The starting design is a nanobody directed at the Head Tail Connector Protein.

Target sequence: MSDVVGAVDLETAKKQLRVEYTEDDALITAYIAAATAQCEQICGREIVKRTDSNALCESVDTVPAAVKTWVLLTVTDLYEKRGASESPVATGRRFYDHLLDGYRTF

Starting nanobody: QVQLQESGGGSVQAGGSLKLSCAASGRTSYLLAMGWFRQAPGQDREFVATILSSGMTFYADSVKGRFTISRDNAKNTGYLQMNSLKPEDTAVYYCAALYRPSRRSSEHDAYWGQGTQVTVSS

Co-folded model of the target and the binder:
């Protein structure tokens, strides 16, 4: 988990979140790592290669648009609920799931 | 409750253009993302393009440079301008929208249109 290479950079995530200040940079960075790790679990492979010969990409620059979209939307959900979540989000958002369909290993 | 109504599909020869529309009606809260997916016979549904609440756009490599996604927030309508169409673009195109979950609900508000056929003949 802590070794995950984020599928999007901090500046891109902050643009989506409309956050211009830096006080949440560490938090947003943690959410990028968490969202990317969840994406890796769903796909059954590393997104940006660390040790996996079947990783999707060699670098963040080549992460497919659908995967970047999935990660950004997940970071948005995590950030917007950071102090207000009442219930767990149901797994398998259909919009989100179709973003990753082409990148699953099975 | 949101309903998405797609229009603009049809038949066109290779090299032609089409513009798809996706009109949202009903209670439309904060839109997080709107996107287009497509499905050809015997294939999985495939990501085409999305526009996020920030205005950022993302495109599948197969359509980048030929397709343009846009949104008119006042009309609650998204568009996909498809230029330089190829026979490989033949598919049913689905609009999808993701809305911000209500504080009273744990469910994500994702909606899909019925699909519109695009046929590109060679």
């Amino acid at each position: 988990m802590s070794d995950v290479v984020g599928a999007v950079d901090l500046e891109t995530a902050k643009k989506q979140l409309r956050v211009e200040y830096t006080e949440d940079d560490a938090l947003i960075t943690a959410y990028i790592a968490a969202a990317t790790a969840q994406c890796e679990q769903i796909c059954g492979r590393e997104i940006v290669k660390r040790t996996d010969s079947n990783a999707l990409c060699e670098s963040v620059d080549t992460v497919p648009a659908a995967v970047k979209t999935w990660v950004l939307l997940t970071v948005t959900d995590l950030y917007e609920k950071r102090g207000a979540s009442e219930s767990p989000v149901a797994t398998g958002r259909r919009f989100y799931d179709h973003l990753l369909d082409g990148y699953r290993t099975f | 409750q949101v309903q998405l109504q797609e229009s603009g599909g049809g038949s066109v020869q290779a090299g032609g253009s089409l513009k798809l529309s996706c009109a949202a009606s009903g209670r439309t809260s904060y839109l997080l993302a709107m996107g287009w997916f497509r499905q050809a016979p015997g294939q999985d549904r495939e990501f085409v393009a999305t526009i996020l609440s920030s205005g950022m756009t993302f495109y599948a490599d197969s359509v980048k440079g030929r397709f343009t996604i846009s949104r008119d927030n006042a009309k609650n309508t998204g568009y996909l301008q498809m230029n330089s169409l190829k026979p490989e673009d033949t598919a049913v195109y689905y609009c999808a929208a993701l809305y911000r979950p209500s504080r009273r609900s744990s469910e994500h508000d994702a909606y899909w249109g019925q699909g519109t056929q695009v046929t590109v003949s060679s």

Numbering runs sequentially along each chain, not by an antibody scheme. The nanobody lies against the target's helices. Its CDR2 loop meets target Gln16, Arg18 and the stretch from Ala65 to Leu73, while CDR3 and framework residues cover target Phe95, His98 and Leu99.

All structures and effects here are computational predictions of the interface, not measurements. Each trial mutates the current lead, initially this design.

## Trial 1

Problem: What happens with tyrosine in place of Thr50, aspartate in place of Ser54 (both CDR2) and tyrosine in place of Arg100 (CDR3)?

Solution: Together they are predicted to destabilize the complex greatly. Originally these residues touch target Thr69, hydrogen-bond to target Gln16 and form a salt bridge with target Glu80, respectively. The variant has no reliable pose, and blame cannot be divided.

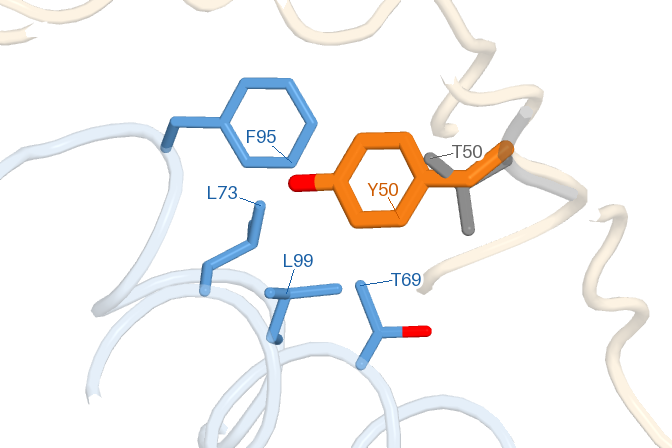
Tyrosine in place of Thr50, overlaid on the earlier pose near target Thr69 and Leu73, with the old side chain gray, the new orange and target residues blue. Here and below, any dashes link polar atoms that lie close in one sampled model; the text counts only contacts that most of the models share.

## Trial 2

Problem: How about asparagine in place of Tyr30 (CDR1) and threonine in place of Leu52 (CDR2)?

Solution: The pair is predicted to destabilize the complex. Position 30 loses only a glancing contact with target Arg18. Thr52 hydrogen-bonds to target Gln16 but gives up leucine's packing on target Leu72 and Leu73, possibly a poor trade.

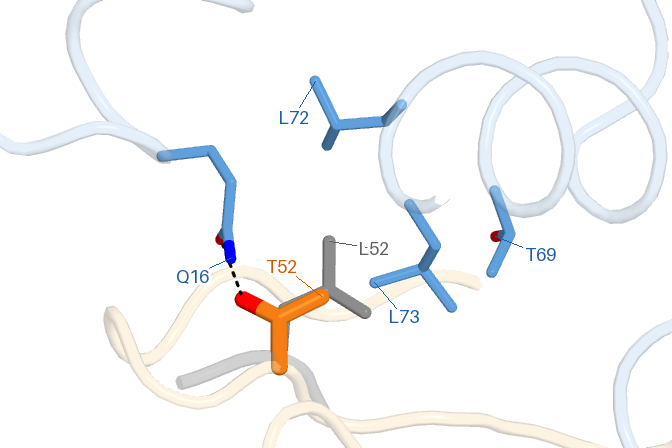
Threonine in place of Leu52, with target Gln16, Leu72 and Leu73.

## Trial 3

Problem: What does serine in place of Phe58, in CDR2, do?

Solution: Strong destabilization is predicted. The ring lies across target Ala65, Lys68 and Leu72. Serine offers a hydrogen bond to target Thr69, which apparently cannot replace that broad nonpolar contact.

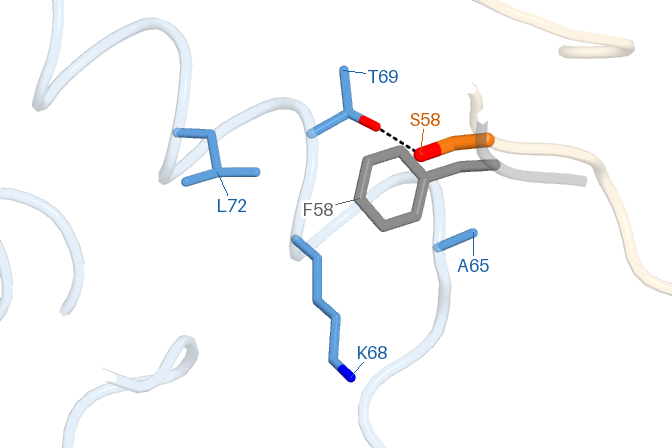
Serine in place of Phe58, with target Ala65, Lys68, Thr69 and Leu72.

## Trial 4

Problem: What follows from alanine in place of Ser54?

Solution: This mutation is predicted to destabilize the complex. Alanine still touches target Gln16 but has no hydroxyl, so the lost hydrogen bond is the likely cost.

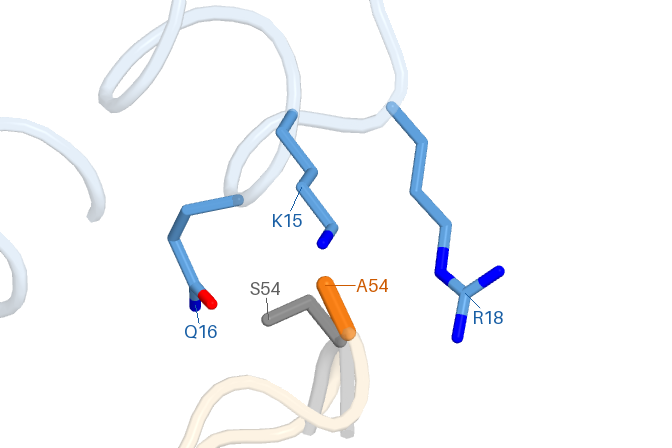
Alanine in place of Ser54, with target Gln16 and Arg18.

## Trial 5

Problem: And asparagine in place of Phe58?

Solution: The complex is predicted to be far less stable, and no dependable pose emerges. Two polar replacements now suggest that this patch of the target needs a large hydrophobic partner.

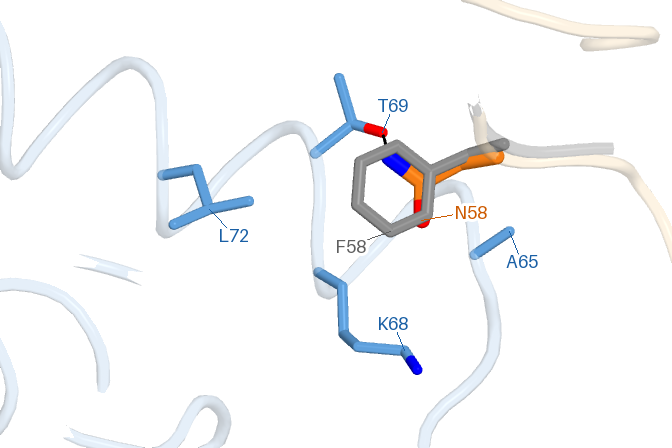
Asparagine in place of Phe58, with target Ala65, Lys68 and Leu72.

## Trial 6

Problem: What about aspartate in place of Ser53, in CDR2?

Solution: It is predicted to stabilize the complex, and Asp53 enters the current lead. Both residues hydrogen-bond to target Gln16 and, through the backbone, to target Arg18, so contacts do not explain the gain. Attraction to the positive arginine may contribute.

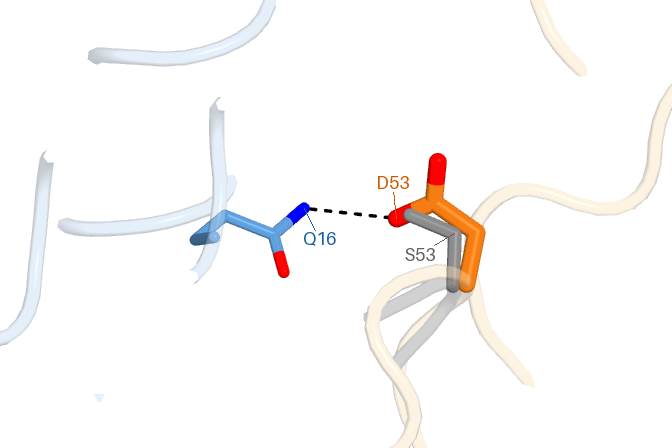
Aspartate in place of Ser53, with target Gln16.

## Trial 7

Problem: How do valine in place of Ser54 and phenylalanine in place of Arg100 fare?

Solution: They are predicted to destabilize the complex sharply. Valine packs on target Gln16 and Arg18 without serine's hydrogen bond, and phenylalanine touches target Glu80 without a salt bridge. Either loss could matter, despite a new hydrogen bond from nanobody Tyr30 to target Arg18.

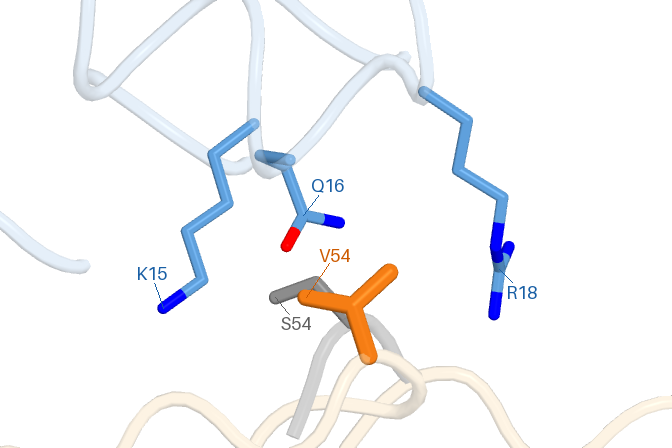
Valine in place of Ser54, with target Gln16 and Arg18.

## Trial 8

Problem: What comes of aspartate in place of Leu52, glycine in place of Ser54 and phenylalanine in place of Leu98 (CDR3)?

Solution: The prediction is severe destabilization, with the pose uncertain. Leu98 normally nestles against target Leu73, Phe95 and Tyr96. A ring might crowd that site, but the mutations also put charge beside target leucines and remove Ser54's hydroxyl.

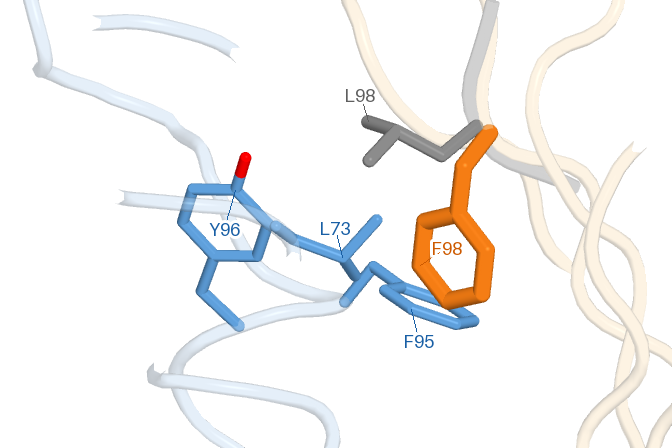
Phenylalanine in place of Leu98, overlaid on the earlier pose with target Leu73, Phe95 and Tyr96.

## Trial 9

Problem: What is the effect of tyrosine in place of Ser54?

Solution: It is predicted to destabilize the complex greatly. Tyrosine packs on target Gln16 and Arg18 but loses serine's hydrogen bond. Nanobody Asp53 also loses its backbone bond to target Arg18 and nears the like-charged target Glu80, suggesting that bulk displaces the loop.

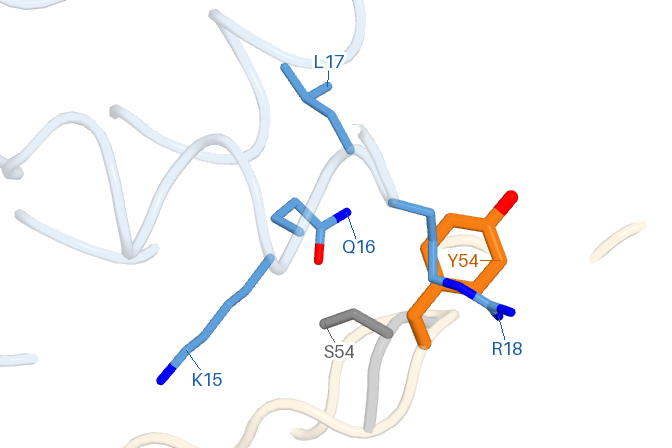
Tyrosine in place of Ser54, with target Lys15, Gln16 and Arg18.

## Trial 10

Problem: What does tyrosine in place of Thr50 do alone?

Solution: A large destabilization is predicted, with no trustworthy pose. Threonine sits against target Thr69, probably with too little room for a ring. This mutation could suffice to explain trial 1.

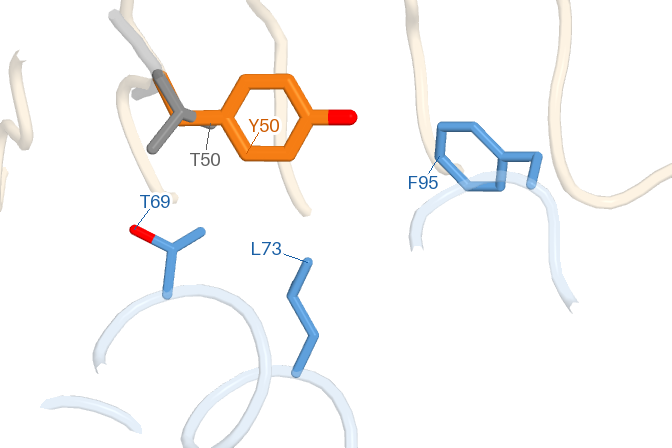
Tyrosine in place of Thr50, with target Thr69, Leu73 and Phe95.

## Trial 11

Problem: How about asparagine in place of Ser54, plus threonine in place of Ser105 and lysine in place of Glu107 (both CDR3)?

Solution: The set is predicted to destabilize the complex strongly. Asn54 keeps the hydrogen bond to target Gln16 and adds one to target Lys15's backbone. Thr105 has no lasting contact, while Lys107 touches target Thr91. Nanobody Leu98 slips off target Leu73, but the cause remains unclear.

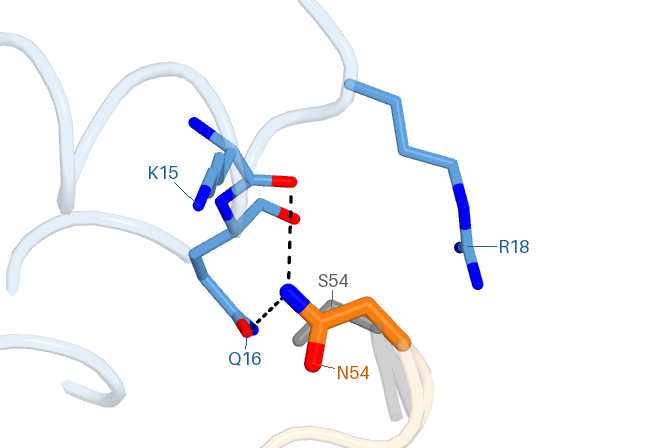
Asparagine in place of Ser54, with target Lys15 and Gln16.

## Trial 12

Problem: What happens with isoleucine in place of Leu31 (CDR1) and arginine in place of Pro101 (CDR3)?

Solution: Predicted stability is essentially unchanged, and neither is kept. Pro101 only grazes target Lys81, and neither Leu31 nor the new residues steadily contact the target, which probably explains the indifference.

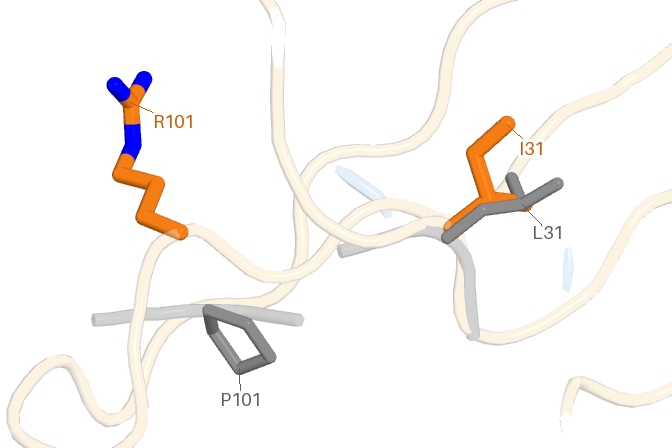
Arginine in place of Pro101 and isoleucine in place of Leu31, with the old nanobody overlaid on the new pose and no target residue near enough to draw.

## Trial 13

Problem: What about arginine in place of Leu52 and phenylalanine in place of Ser54?

Solution: These are predicted to destabilize the complex heavily, leaving its pose unresolved. Charge beside target Leu72 and Leu73 may be unwelcome, as may a ring replacing the hydrogen bond to target Gln16.

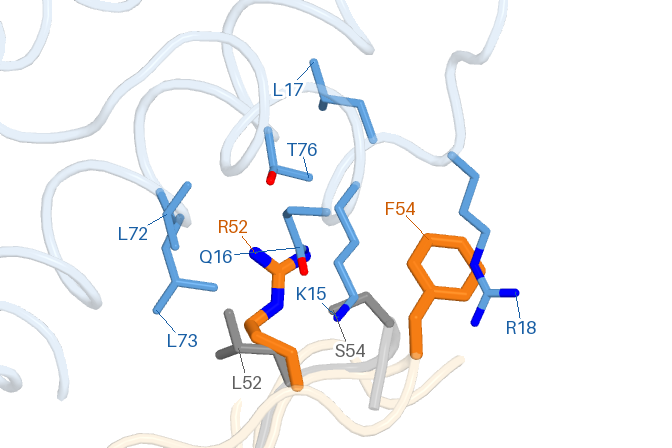
Arginine in place of Leu52 and phenylalanine in place of Ser54, overlaid on the earlier pose with target Gln16, Leu72 and Leu73.

## Trial 14

Problem: What follows from arginine in place of Leu32 (CDR1), lysine in place of Arg100 and threonine in place of Ser106 (CDR3)?

Solution: The trio is predicted to stabilize the complex and joins the current lead. Arg32 retains leucine's contact with target Leu73, reaches target Thr76 and takes over the salt bridge to target Glu80, which Lys100 only brushes. Thr106 skims target Ala90 and Thr91. Arginine's long stem and charged tip seem suited here, though no trial isolates it.

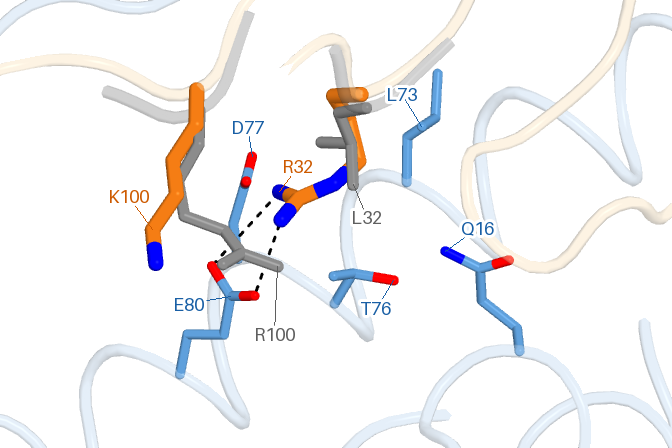
Arginine in place of Leu32 and lysine in place of Arg100, with target Leu73, Thr76 and Glu80.

## Trial 15

Problem: How do leucine in place of Asp53, arginine in place of Lys100 and aspartate in place of Ala110 (CDR3) fare?

Solution: They are predicted to destabilize the complex. Arg100 regains its salt bridge to target Glu80, and Asp110 forms one with target Arg94. However, Leu53 abandons the hydrogen bonds to target Gln16 and Arg18, and nanobody Leu98 leaves target Phe95. These losses may outweigh the gains.

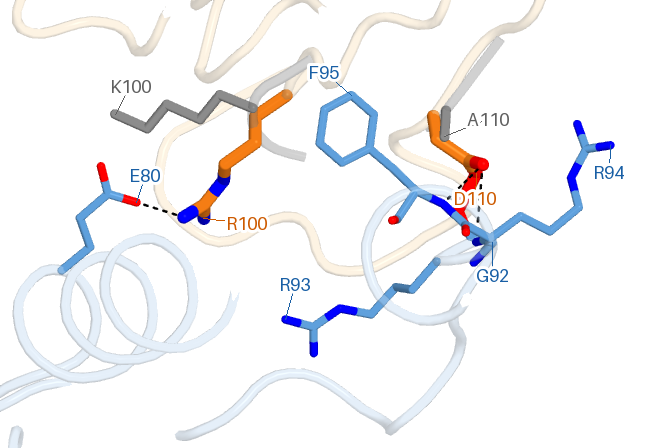
Aspartate in place of Ala110 and arginine in place of Lys100, with target Glu80, Arg94 and Phe95.

## Trial 16

Problem: What does threonine in place of Ser54 do?

Solution: It is predicted to leave stability about the same, so the current lead stands. Threonine preserves the hydrogen bond to target Gln16 and adds packing on target Arg18, perhaps offset as nanobody Leu52 leaves target Leu72 and Leu73.

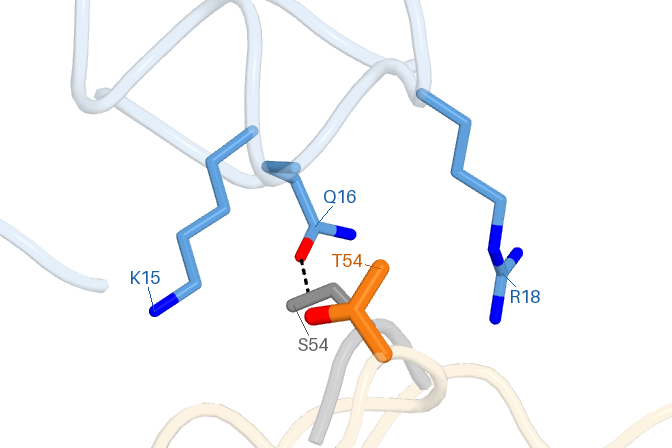
Threonine in place of Ser54, with target Gln16 and Arg18.

## Trial 17

Problem: And threonine in place of Ser54 together with aspartate in place of Ala110?

Solution: This pair is predicted to stabilize the complex, and both are kept. Thr54 behaves as before, which points to Asp110. It retains alanine's contact with target Gly92, packs on target Phe95 and hydrogen-bonds to that residue's backbone. Nanobody Glu107 and Asp109 gain backbone hydrogen bonds to target Thr91, suggesting a better-seated CDR3.

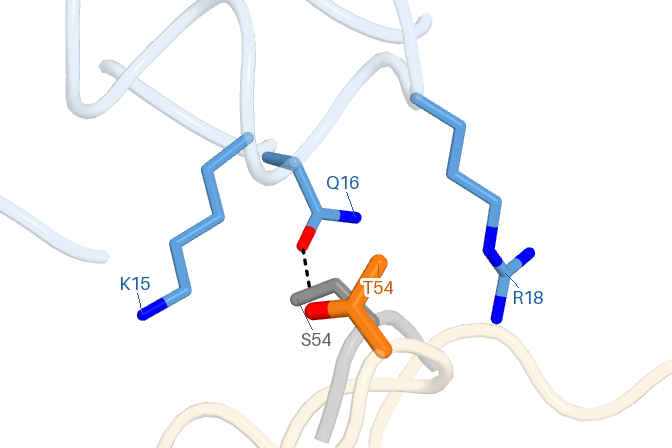
Threonine in place of Ser54, with target Lys15, Gln16 and Arg18.

## Trial 18

Problem: What comes of proline in place of Met56 (CDR2), valine in place of Leu98 and glutamine in place of Asp109 (CDR3)?

Solution: Destabilization is predicted. Pro56 loses target Lys15, the shorter Val98 misses target Leu73, and Gln109 gives up the hydrogen bonds to target Thr91. Any could contribute, despite a new salt bridge from nanobody Arg32 to target Asp77.

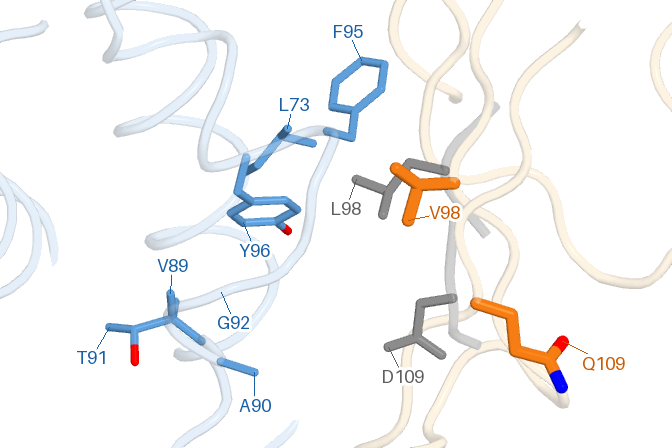
Valine in place of Leu98 and glutamine in place of Asp109, with target Leu73, Thr91 and Phe95.

## Trial 19

Problem: What about aspartate in place of Gly35, in CDR1?

Solution: The mutation is predicted to destabilize the complex. Glycine hardly reaches target Phe95, whereas aspartate presses against it, probably burying a charge in nonpolar surroundings. Nanobody Arg32 also leaves target Thr76, and Arg45 leaves target His98.

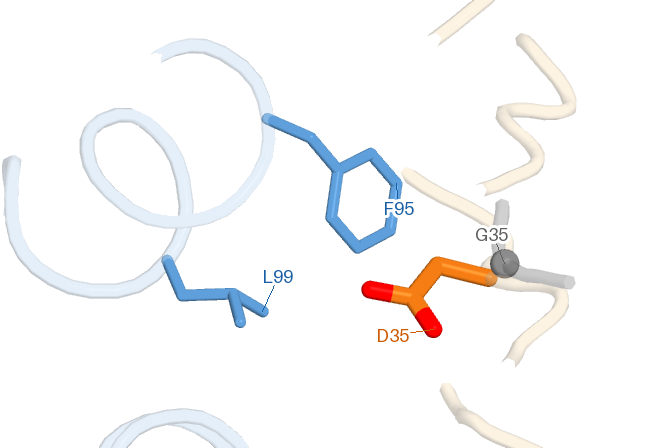
Aspartate in place of Gly35, with target Phe95 and Leu99.

## What the predictions favor

The best design comes from trial 17 and carries Arg32, Asp53, Thr54, Lys100, Thr106 and Asp110. Its complex is predicted to be far more stable than the starting one, with a confidently modelled interface.

Final nanobody: QVQLQESGGGSVQAGGSLKLSCAASGRTSYLRAMGWFRQAPGQDREFVATILDTGMTFYADSVKGRFTISRDNAKNTGYLQMNSLKPEDTAVYYCAALYKPSRRSTEHDDYWGQGTQVTVSS

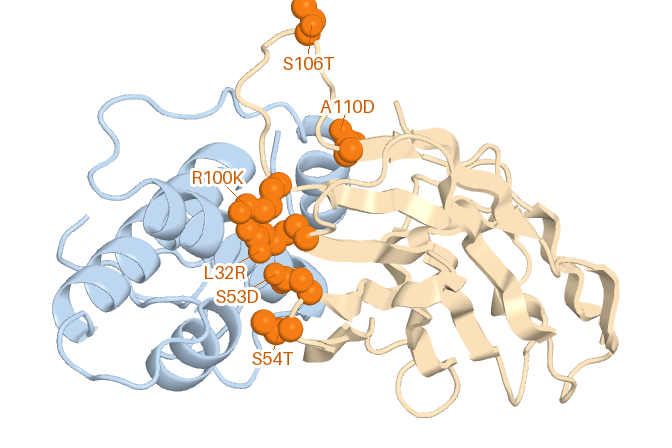
The final complex, with the target pale blue, the nanobody pale orange and side chains that differ from the start as orange spheres.

The predictions favor a hydrophobic center: nanobody Phe58 across target Ala65, Lys68 and Leu72, and Leu98 against target Leu73, Phe95 and Tyr96. The untested framework residues Phe37 and Phe47 extend that cover to target Leu99.

Around it, they favor polar partners: aspartate at nanobody position 53 and serine or threonine at 54 for target Gln16 and Arg18, and aspartates at 109 and 110 for target Thr91 and the Phe95 backbone. Arginine at 32 pairs with target Glu80, though its support, like that for Leu98 and Asp109, comes from combined mutations.

They disfavor rings at nanobody positions 50 and 54, losing the small hydroxyl side chain at 54, small polar residues at 58 and aspartate at 35. Less certainly, they disfavor polar or charged residues at 52.